Researcher: The target is an XRE family transcriptional regulator from Bacteroidales: MTNISDRIAILIKEKGISTRALEQAIGCSNGVISRCISKGTDISSLWVSKIIEIHNDINPTWLLTGKGDIYYNTSSTTTQTTELSSLLALIREKEEIIREQDREIGRLEERIRQMTIEKEKHVSDAPISGTANVG

The starting nanobody, numbered sequentially along its chain, is: QVQLQESGGGLVQAGGSLRLSCAASGYISDFLSVGWYRQAPGKEREFVAAIFGSGLIYYADSVKGRFTISRDNAKNTVYLQMNSLKPEDTAVYYCAAEDADGDYYSYWGQGTQVTVSS

This is the structural model for those sequences.
Amino acid sequence: MTNISDRIAILIKEKGISTRALEQAIGCSNGVISRCISKGTDISSLWVSKIIEIHNDINPTWLLTGKGDIYYNTSSTTTQTTELSSLLALIREKEEIIREQDREIGRLEERIRQMTIEKEKHVSDAPISGTANVG
Amino acid sequence: QVQLQESGGGLVQAGGSLRLSCAASGYISDFLSVGWYRQAPGKEREFVAAIFGSGLIYYADSVKGRFTISRDNAKNTVYLQMNSLKPEDTAVYYCAAEDADGDYYSYWGQGTQVTVSS
Repeated sequence: MTNISDRIAILIKEKGISTRALEQAIGCSNGVISRCISKGTDISSLWVSKIIEIHNDINPTWLLTGKGDIYYNTSSTTTQTTELSSLLALIREKEEIIREQDREIGRLEERIRQMTIEKEKHVSDAPISGTANVG
Repeated sequence: QVQLQESGGGLVQAGGSLRLSCAASGYISDFLSVGWYRQAPGKEREFVAAIFGSGLIYYADSVKGRFTISRDNAKNTVYLQMNSLKPEDTAVYYCAAEDADGDYYSYWGQGTQVTVSS
């Protein structure tokens, strides 16, 4: 079973490009891809993402896992786009929940502030004795 | 500086065999890859086979099972054994290498003609 560095080497040959050309296209530092291929080291997900973006006919599942065909067909591209849209919708839903929680926190903070103001009014009306300390 | 010299091309009948050689002026294990490409008249240059410094070997589907790439480190030479040749294998075959160190470069030989007659 190939590892990801092997699959990147295969991709370069399948595309008919040089390793240097790939590095230039994705914008990584000189030697990042060549060292990955020569040493078998892991590569940052940033660079894997840019490889897939530029070579969008390559199957991301094959590149990341070695499973499936090297080339991505049209159905798979459509499915991947749909899944991204679903994830974005979920993110927006969670952001809405966070905003609602923030509003609730704000309400509770204001209530605490009002209770502090009411307590200060009652101390002003009461004789000087005892503490108004409350936990 | 790396220089590549191909040899072993020629005319052969369909079903026959040829062995191409690529002699390199630098140490081959310093290369990221050494491999073979081919270009038939009126077609784009296409990948045939490569061997990487890591030991990975990869073949184009069109030649898998018929061609074998190998290297001889003592002779600083990469070979392409081509068996069961077909007329569609007719092309100029190029050796190419990528340097793994520092400022890497792609190096290409001048090519050797392989002609497969029916």

Modeller: All structures and binding effects here are predicted by computation rather than measured.

Researcher: The first variant is L32Q/F52L/Y104T. In the binder, L32 of CDR1 rests against target T19, S34, I37 and S38, F52 of CDR2 against A9 and K13, and Y104 of CDR3 against R20. Is the variant predicted to bind more strongly?

Modeller: No, it appears to bind far more weakly, and no reliable complex emerges. Losing hydrophobic and aromatic surface probably matters, but the substitutions can't be judged separately. The starting design remains the parent, the best so far and the base for the next variant.

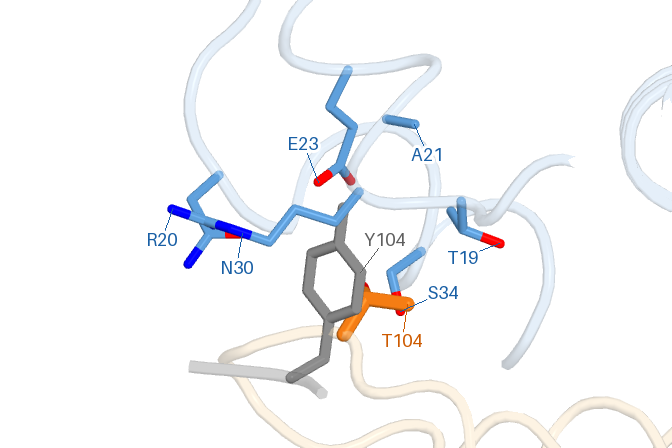
Y104T near target T19, R20, E23 and N30, with the old side chain gray, the new one orange and target residues blue. The close-ups each come from a single predicted structure, whose polar contacts are dashed; only those that persist from model to model count as bonds in the text.

Researcher: Binder Y58, in CDR2, lies against target I10 and E14 and hydrogen-bonds to E14. Where does Y58F land relative to the parent?

Modeller: Far below it in predicted binding, with no dependable placement on the target. Phenylalanine keeps the ring and lacks only the hydroxyl, which suggests that the hydrogen bond to E14 is important.

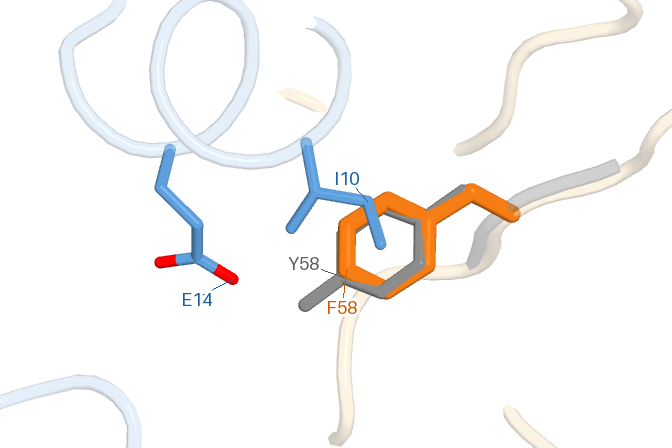
Y58F laid onto the parent's pose, beside target I10 and E14.

Researcher: Y58L puts leucine at that same site by target I10 and E14. Will the target be bound less tightly?

Modeller: Yes, much less tightly in the prediction, and the binding mode is again uncertain. Leucine might suit the hydrophobic I10, but it has no hydrogen bond to offer the carboxylate of E14.

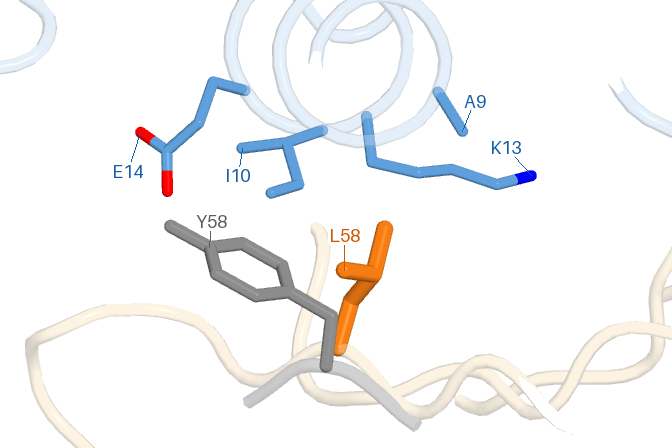
Y58L with target A9, I10, K13 and E14.

Researcher: L32F/Y58F/Y104N changes the binder's leucine near target I37, its tyrosine at E14 and its tyrosine on R20. Tell me plainly whether that helps or harms binding.

Modeller: It harms predicted binding severely, leaving no trustworthy pose. Y58F is already very damaging alone, so this says little about the other two substitutions, except that they don't rescue it.

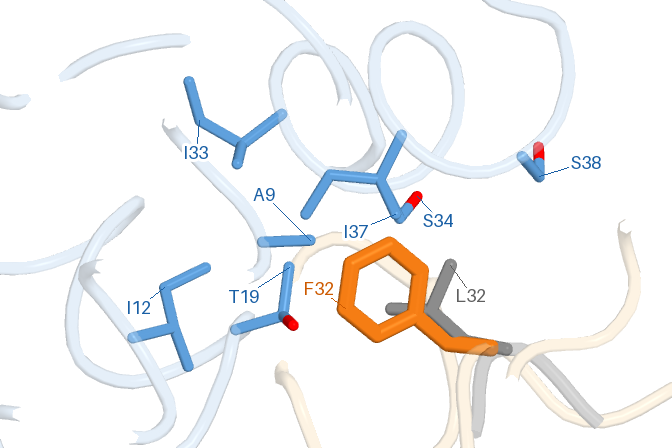
L32F laid onto the parent's pose, near target T19, S34, I37 and S38.

Researcher: In CDR3, binder E98 forms a salt bridge with target K13, contacts S18 and T19, and hydrogen-bonds to T19's backbone and side chain. Binder Y104 meets target R20, and binder S106 grazes S18. Is the effect of E98H/Y104H/S106H on affinity positive, negative or null?

Modeller: Strongly negative, as computed, and the binder finds no convincing position. Histidine can't reproduce glutamate's charge or its paired oxygen acceptors. That is a plausible cause, though the other substitutions may contribute.

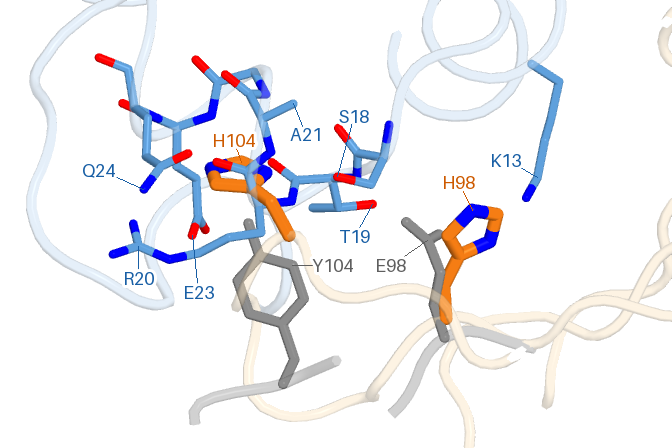
E98H and Y104H laid onto the parent's pose, with target K13, S18, T19 and R20.

Researcher: Y58A removes the binder's whole ring from target I10 and E14. True or false: relative to the parent, it would favor binding.

Modeller: False; it is predicted to disfavor binding. A58 makes no lasting contact, and binder D61 now sits near target E14, acid beside acid. All three replacements of Y58 lack its hydroxyl, which fits a need for that hydrogen bond. The contacts don't explain why alanine costs less than phenylalanine or leucine.

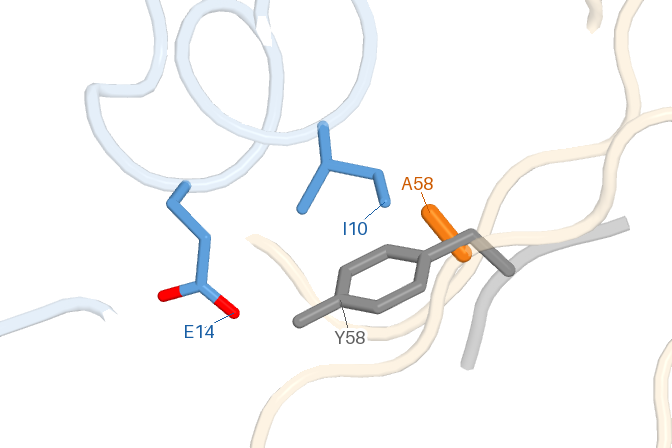
Y58A with target I10 and E14.

Researcher: Binder L56, in CDR2, touches target D6. In CDR3, A100 just brushes target S34, and Y105 has no consistent partner. Is L56F/A100I/Y105R predicted to bind more strongly?

Modeller: Yes, it appears to, and it becomes the parent. F56 spreads across target T2, D6, A9 and I10, while I100 only skims S34 and S38 and R105 has no stable contact. Elsewhere, binder S54 gains hydrogen bonds to the backbone of target I37 and S38, and Y58 now also leans on target K13. The broad ring at 56 may cover the target's helix better than leucine, but no variant isolates it.

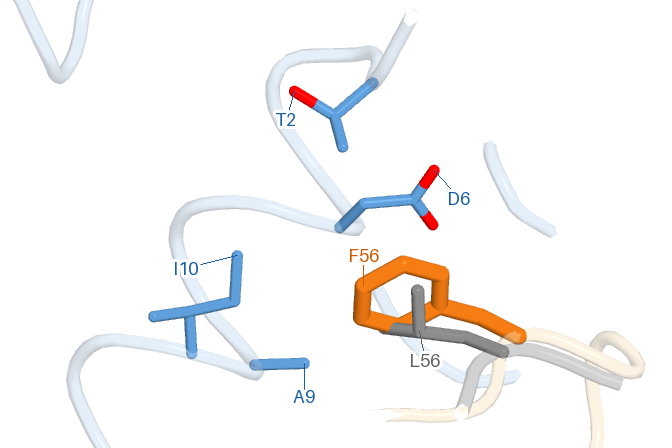
L56F with target T2, D6, A9 and I10.

Researcher: In this parent, binder F52 sits against target A9, K13 and I37. Where does F52A land?

Modeller: Far below the parent, with no well-defined complex predicted. The ring links two helical stretches of the target, probably by covering their nonpolar atoms, including the hydrocarbon stem of K13. A methyl group is likely too small to fill that space.

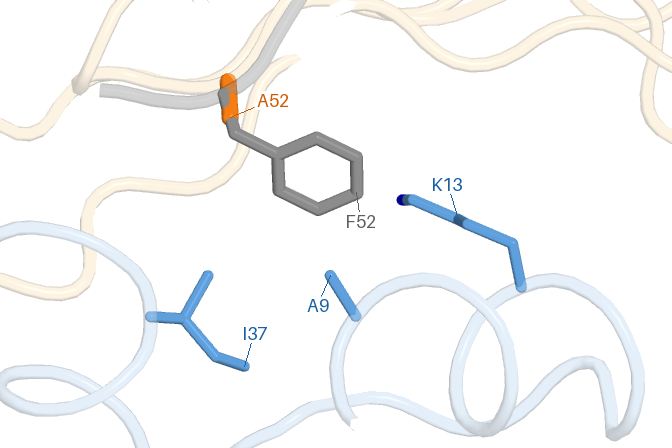
F52A laid onto the parent's pose, with target A9, K13 and I37.

Researcher: Binder L32 contacts target T19, S34 and I37, F56 covers the patch around target D6, and Y58 meets target I10, K13 and E14. Will the target be bound less tightly after L32K/F56Y/Y58I?

Modeller: Yes, predicted binding is far weaker, and the pose is unreliable. The variant puts a charge beside hydrophobic I37, adds a hydroxyl at 56 and removes the one at 58. The earlier Y58 results suggest that the last change could suffice.

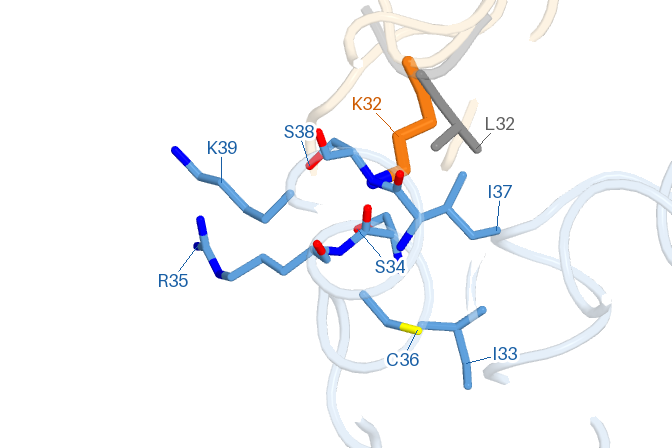
L32K laid onto the parent's pose, near target S34, I37 and S38.

Researcher: Binder S33, in CDR1, hydrogen-bonds to target K13, G53 in CDR2 lightly touches target S38, and E98 hydrogen-bonds to target T19. Does S33L/G53P/E98N help or harm?

Modeller: It harms modelled binding greatly, and no credible arrangement remains. Leucine lacks serine's hydroxyl, proline restricts the backbone, and asparagine is shorter than glutamate and uncharged. Any of these could be responsible.

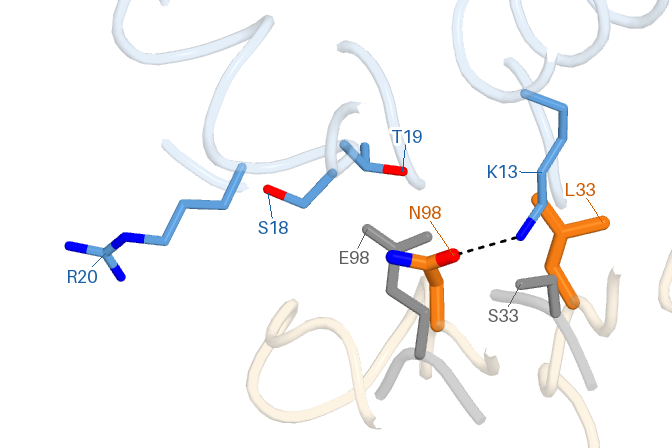
E98N and S33L with target K13, S18, T19 and R20.

Researcher: L32V shortens the binder side chain facing target T19, S34 and I37. Is its effect on affinity positive, negative or null?

Modeller: Positive in the prediction, so V32 is carried forward. Valine keeps those same partners. Binder D30 gains a salt bridge with target K39, F31 a backbone hydrogen bond to S38, and Y104 contact with N30. Meanwhile, binder S54 loses its bond to target I37, and F56 its contact with A9. The smaller side chain may let CDR1 settle closer.

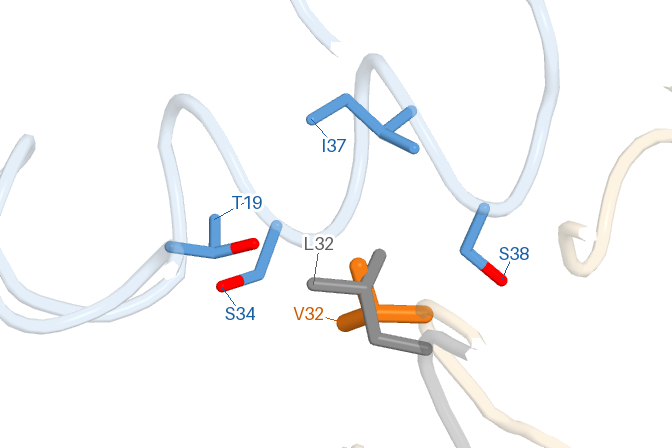
L32V with target T19, S34, I37 and S38.

Researcher: Binder Y104 now lies along target N30, G31 and S34 and hydrogen-bonds to R35, while I28 and S29 in CDR1 make no regular contact. True or false: I28L/S29E/Y104E would favor binding.

Modeller: True, as predicted, and this is the new parent. Yet none of the new residues holds a contact with the target. Binder E98 gains contact with target S18 and a hydrogen bond to the R20 backbone, F56 regains target A9, and D30 loses its salt bridge. Removing the tyrosine might let CDR3 reseat, or the added acids might suit the nearby basic residues, but the contacts don't settle the cause.

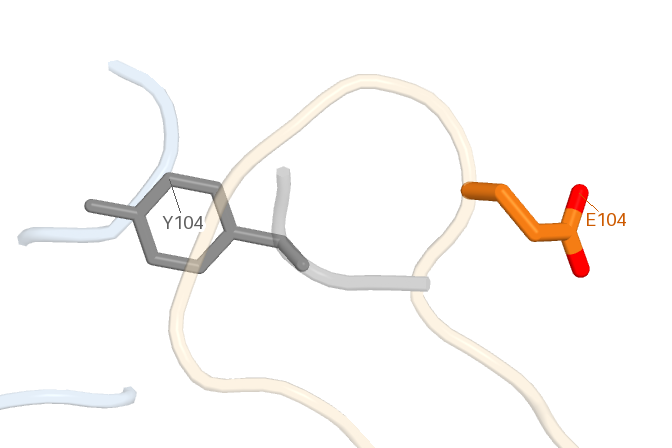
Y104E with the old binder laid onto the new pose and no target residue close enough to draw.

Researcher: Binder V32 nestles against target S34 and I37. Is V32Y predicted to bind more strongly?

Modeller: No, it appears to bind far more weakly. Y32 meets target T19 and S38 instead. Binder E98 gains a salt bridge with target K13 but loses its S18 contact and T19 hydrogen bonds, and added contact between Y58 and target E14 doesn't compensate. The bulky ring probably disturbs E98's hold on T19, which fits the advantage of valine over leucine.

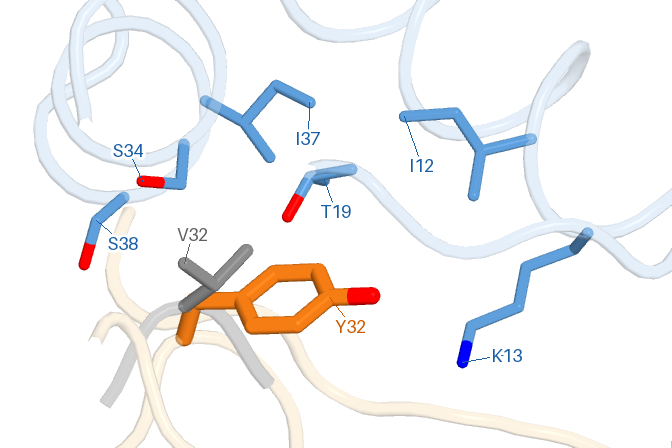
V32Y with target K13, T19, S34, I37 and S38.

Researcher: Binder F56 covers target T2, D6, A9 and I10. In CDR3, D101 forms a salt bridge with target R35, and D103 has no persistent partner. Where does F56H/D101L/D103A land?

Modeller: Far below the parent in computed binding, and the binder shifts. H56 and A103 hold no contact, and L101 only grazes R35. Binder E98 loses its links to target S18 and R20, and G102 its hydrogen bond to N30. Giving up both a hydrophobic ring and a charge pair probably hurts, though their shares are unknown.

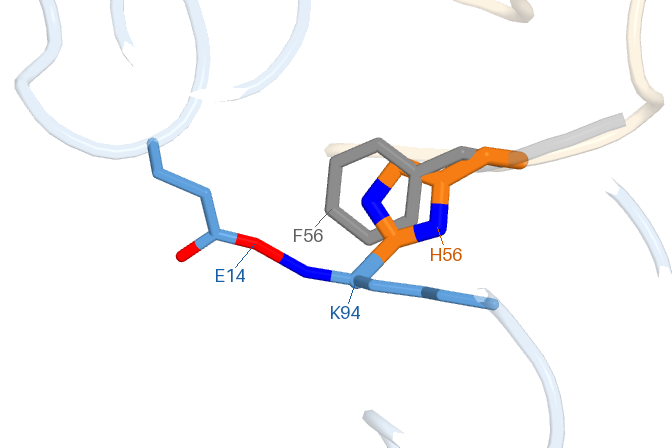
F56H with the old binder laid onto the new pose, showing target E14 and K94.

Researcher: Binder G102, in CDR3, hydrogen-bonds through its backbone to target N30. Will the target be bound less tightly after G102L?

Modeller: Yes, less tightly, according to the prediction. L102 makes only glancing contact with target R20 and N30. Binder E98 and R105 lose contacts with R20, and D101 loses its salt bridge to R35. New contacts from binder D30 to target K39 and from Y58 to E14 don't make up for that. Glycine's flexibility and small size probably let the loop position its neighbors.

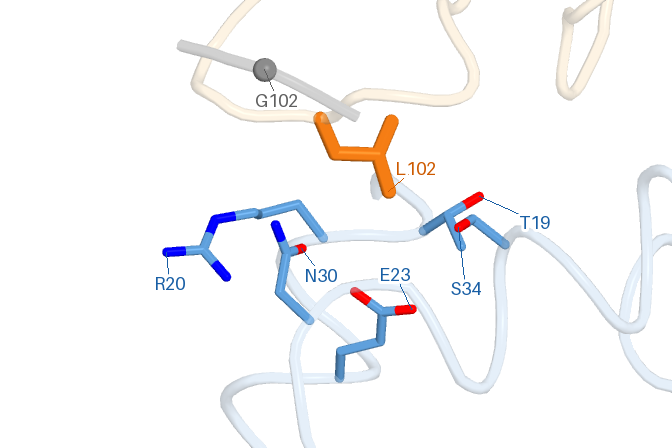
G102L with the old binder laid onto the new pose, near target R20, E23, N30 and S34.

Researcher: Which design is best overall?

Modeller: The one carrying I28L/S29E/L32V/L56F/A100I/Y104E/Y105R. Its predicted binding is far better than the start's, and its interface is modelled with confidence. Its sequence is: QVQLQESGGGLVQAGGSLRLSCAASGYLEDFVSVGWYRQAPGKEREFVAAIFGSGFIYYADSVKGRFTISRDNAKNTVYLQMNSLKPEDTAVYYCAAEDIDGDERSYWGQGTQVTVSS

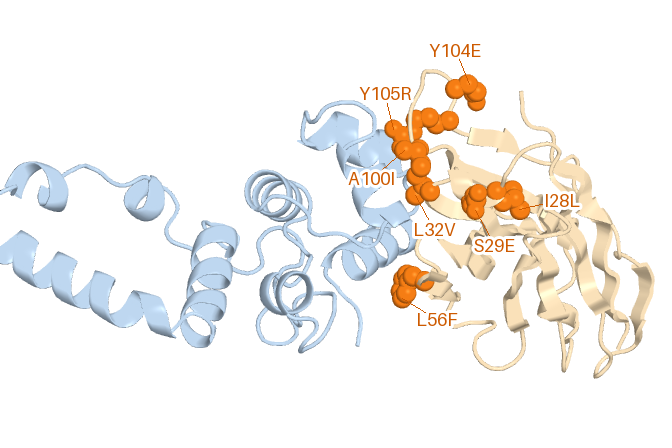
The final complex, with the target pale blue, the binder pale orange and side chains that differ from the start as orange spheres.

Researcher: What does this target want from a binder?

Modeller: The predictions favor an aromatic CDR2, with F52 over target A9, K13 and I37, F56 over T2, D6, A9 and I10, and Y58 offering its hydroxyl to E14. Single substitutions support F52 and Y58, whereas the case for F56 rests on combined changes. The binder's framework residues Y37 and F47 also engage target K13. At binder position 32, a compact hydrophobic side chain fares best against target S34 and I37.

In CDR3, the favored design uses E98 to accept hydrogen bonds around target T19 and R20, D101 to pair with R35, and the backbone of G102 to reach N30. Binder I100 ends up against target R35 and S38, and R105 in a salt bridge with E23, though of these CDR3 positions only 102 is varied alone. The predictions argue against a bulky ring at 32, trimming F52, replacing Y58 or putting leucine at 102, and more tentatively against removing the acids at 98 and 101.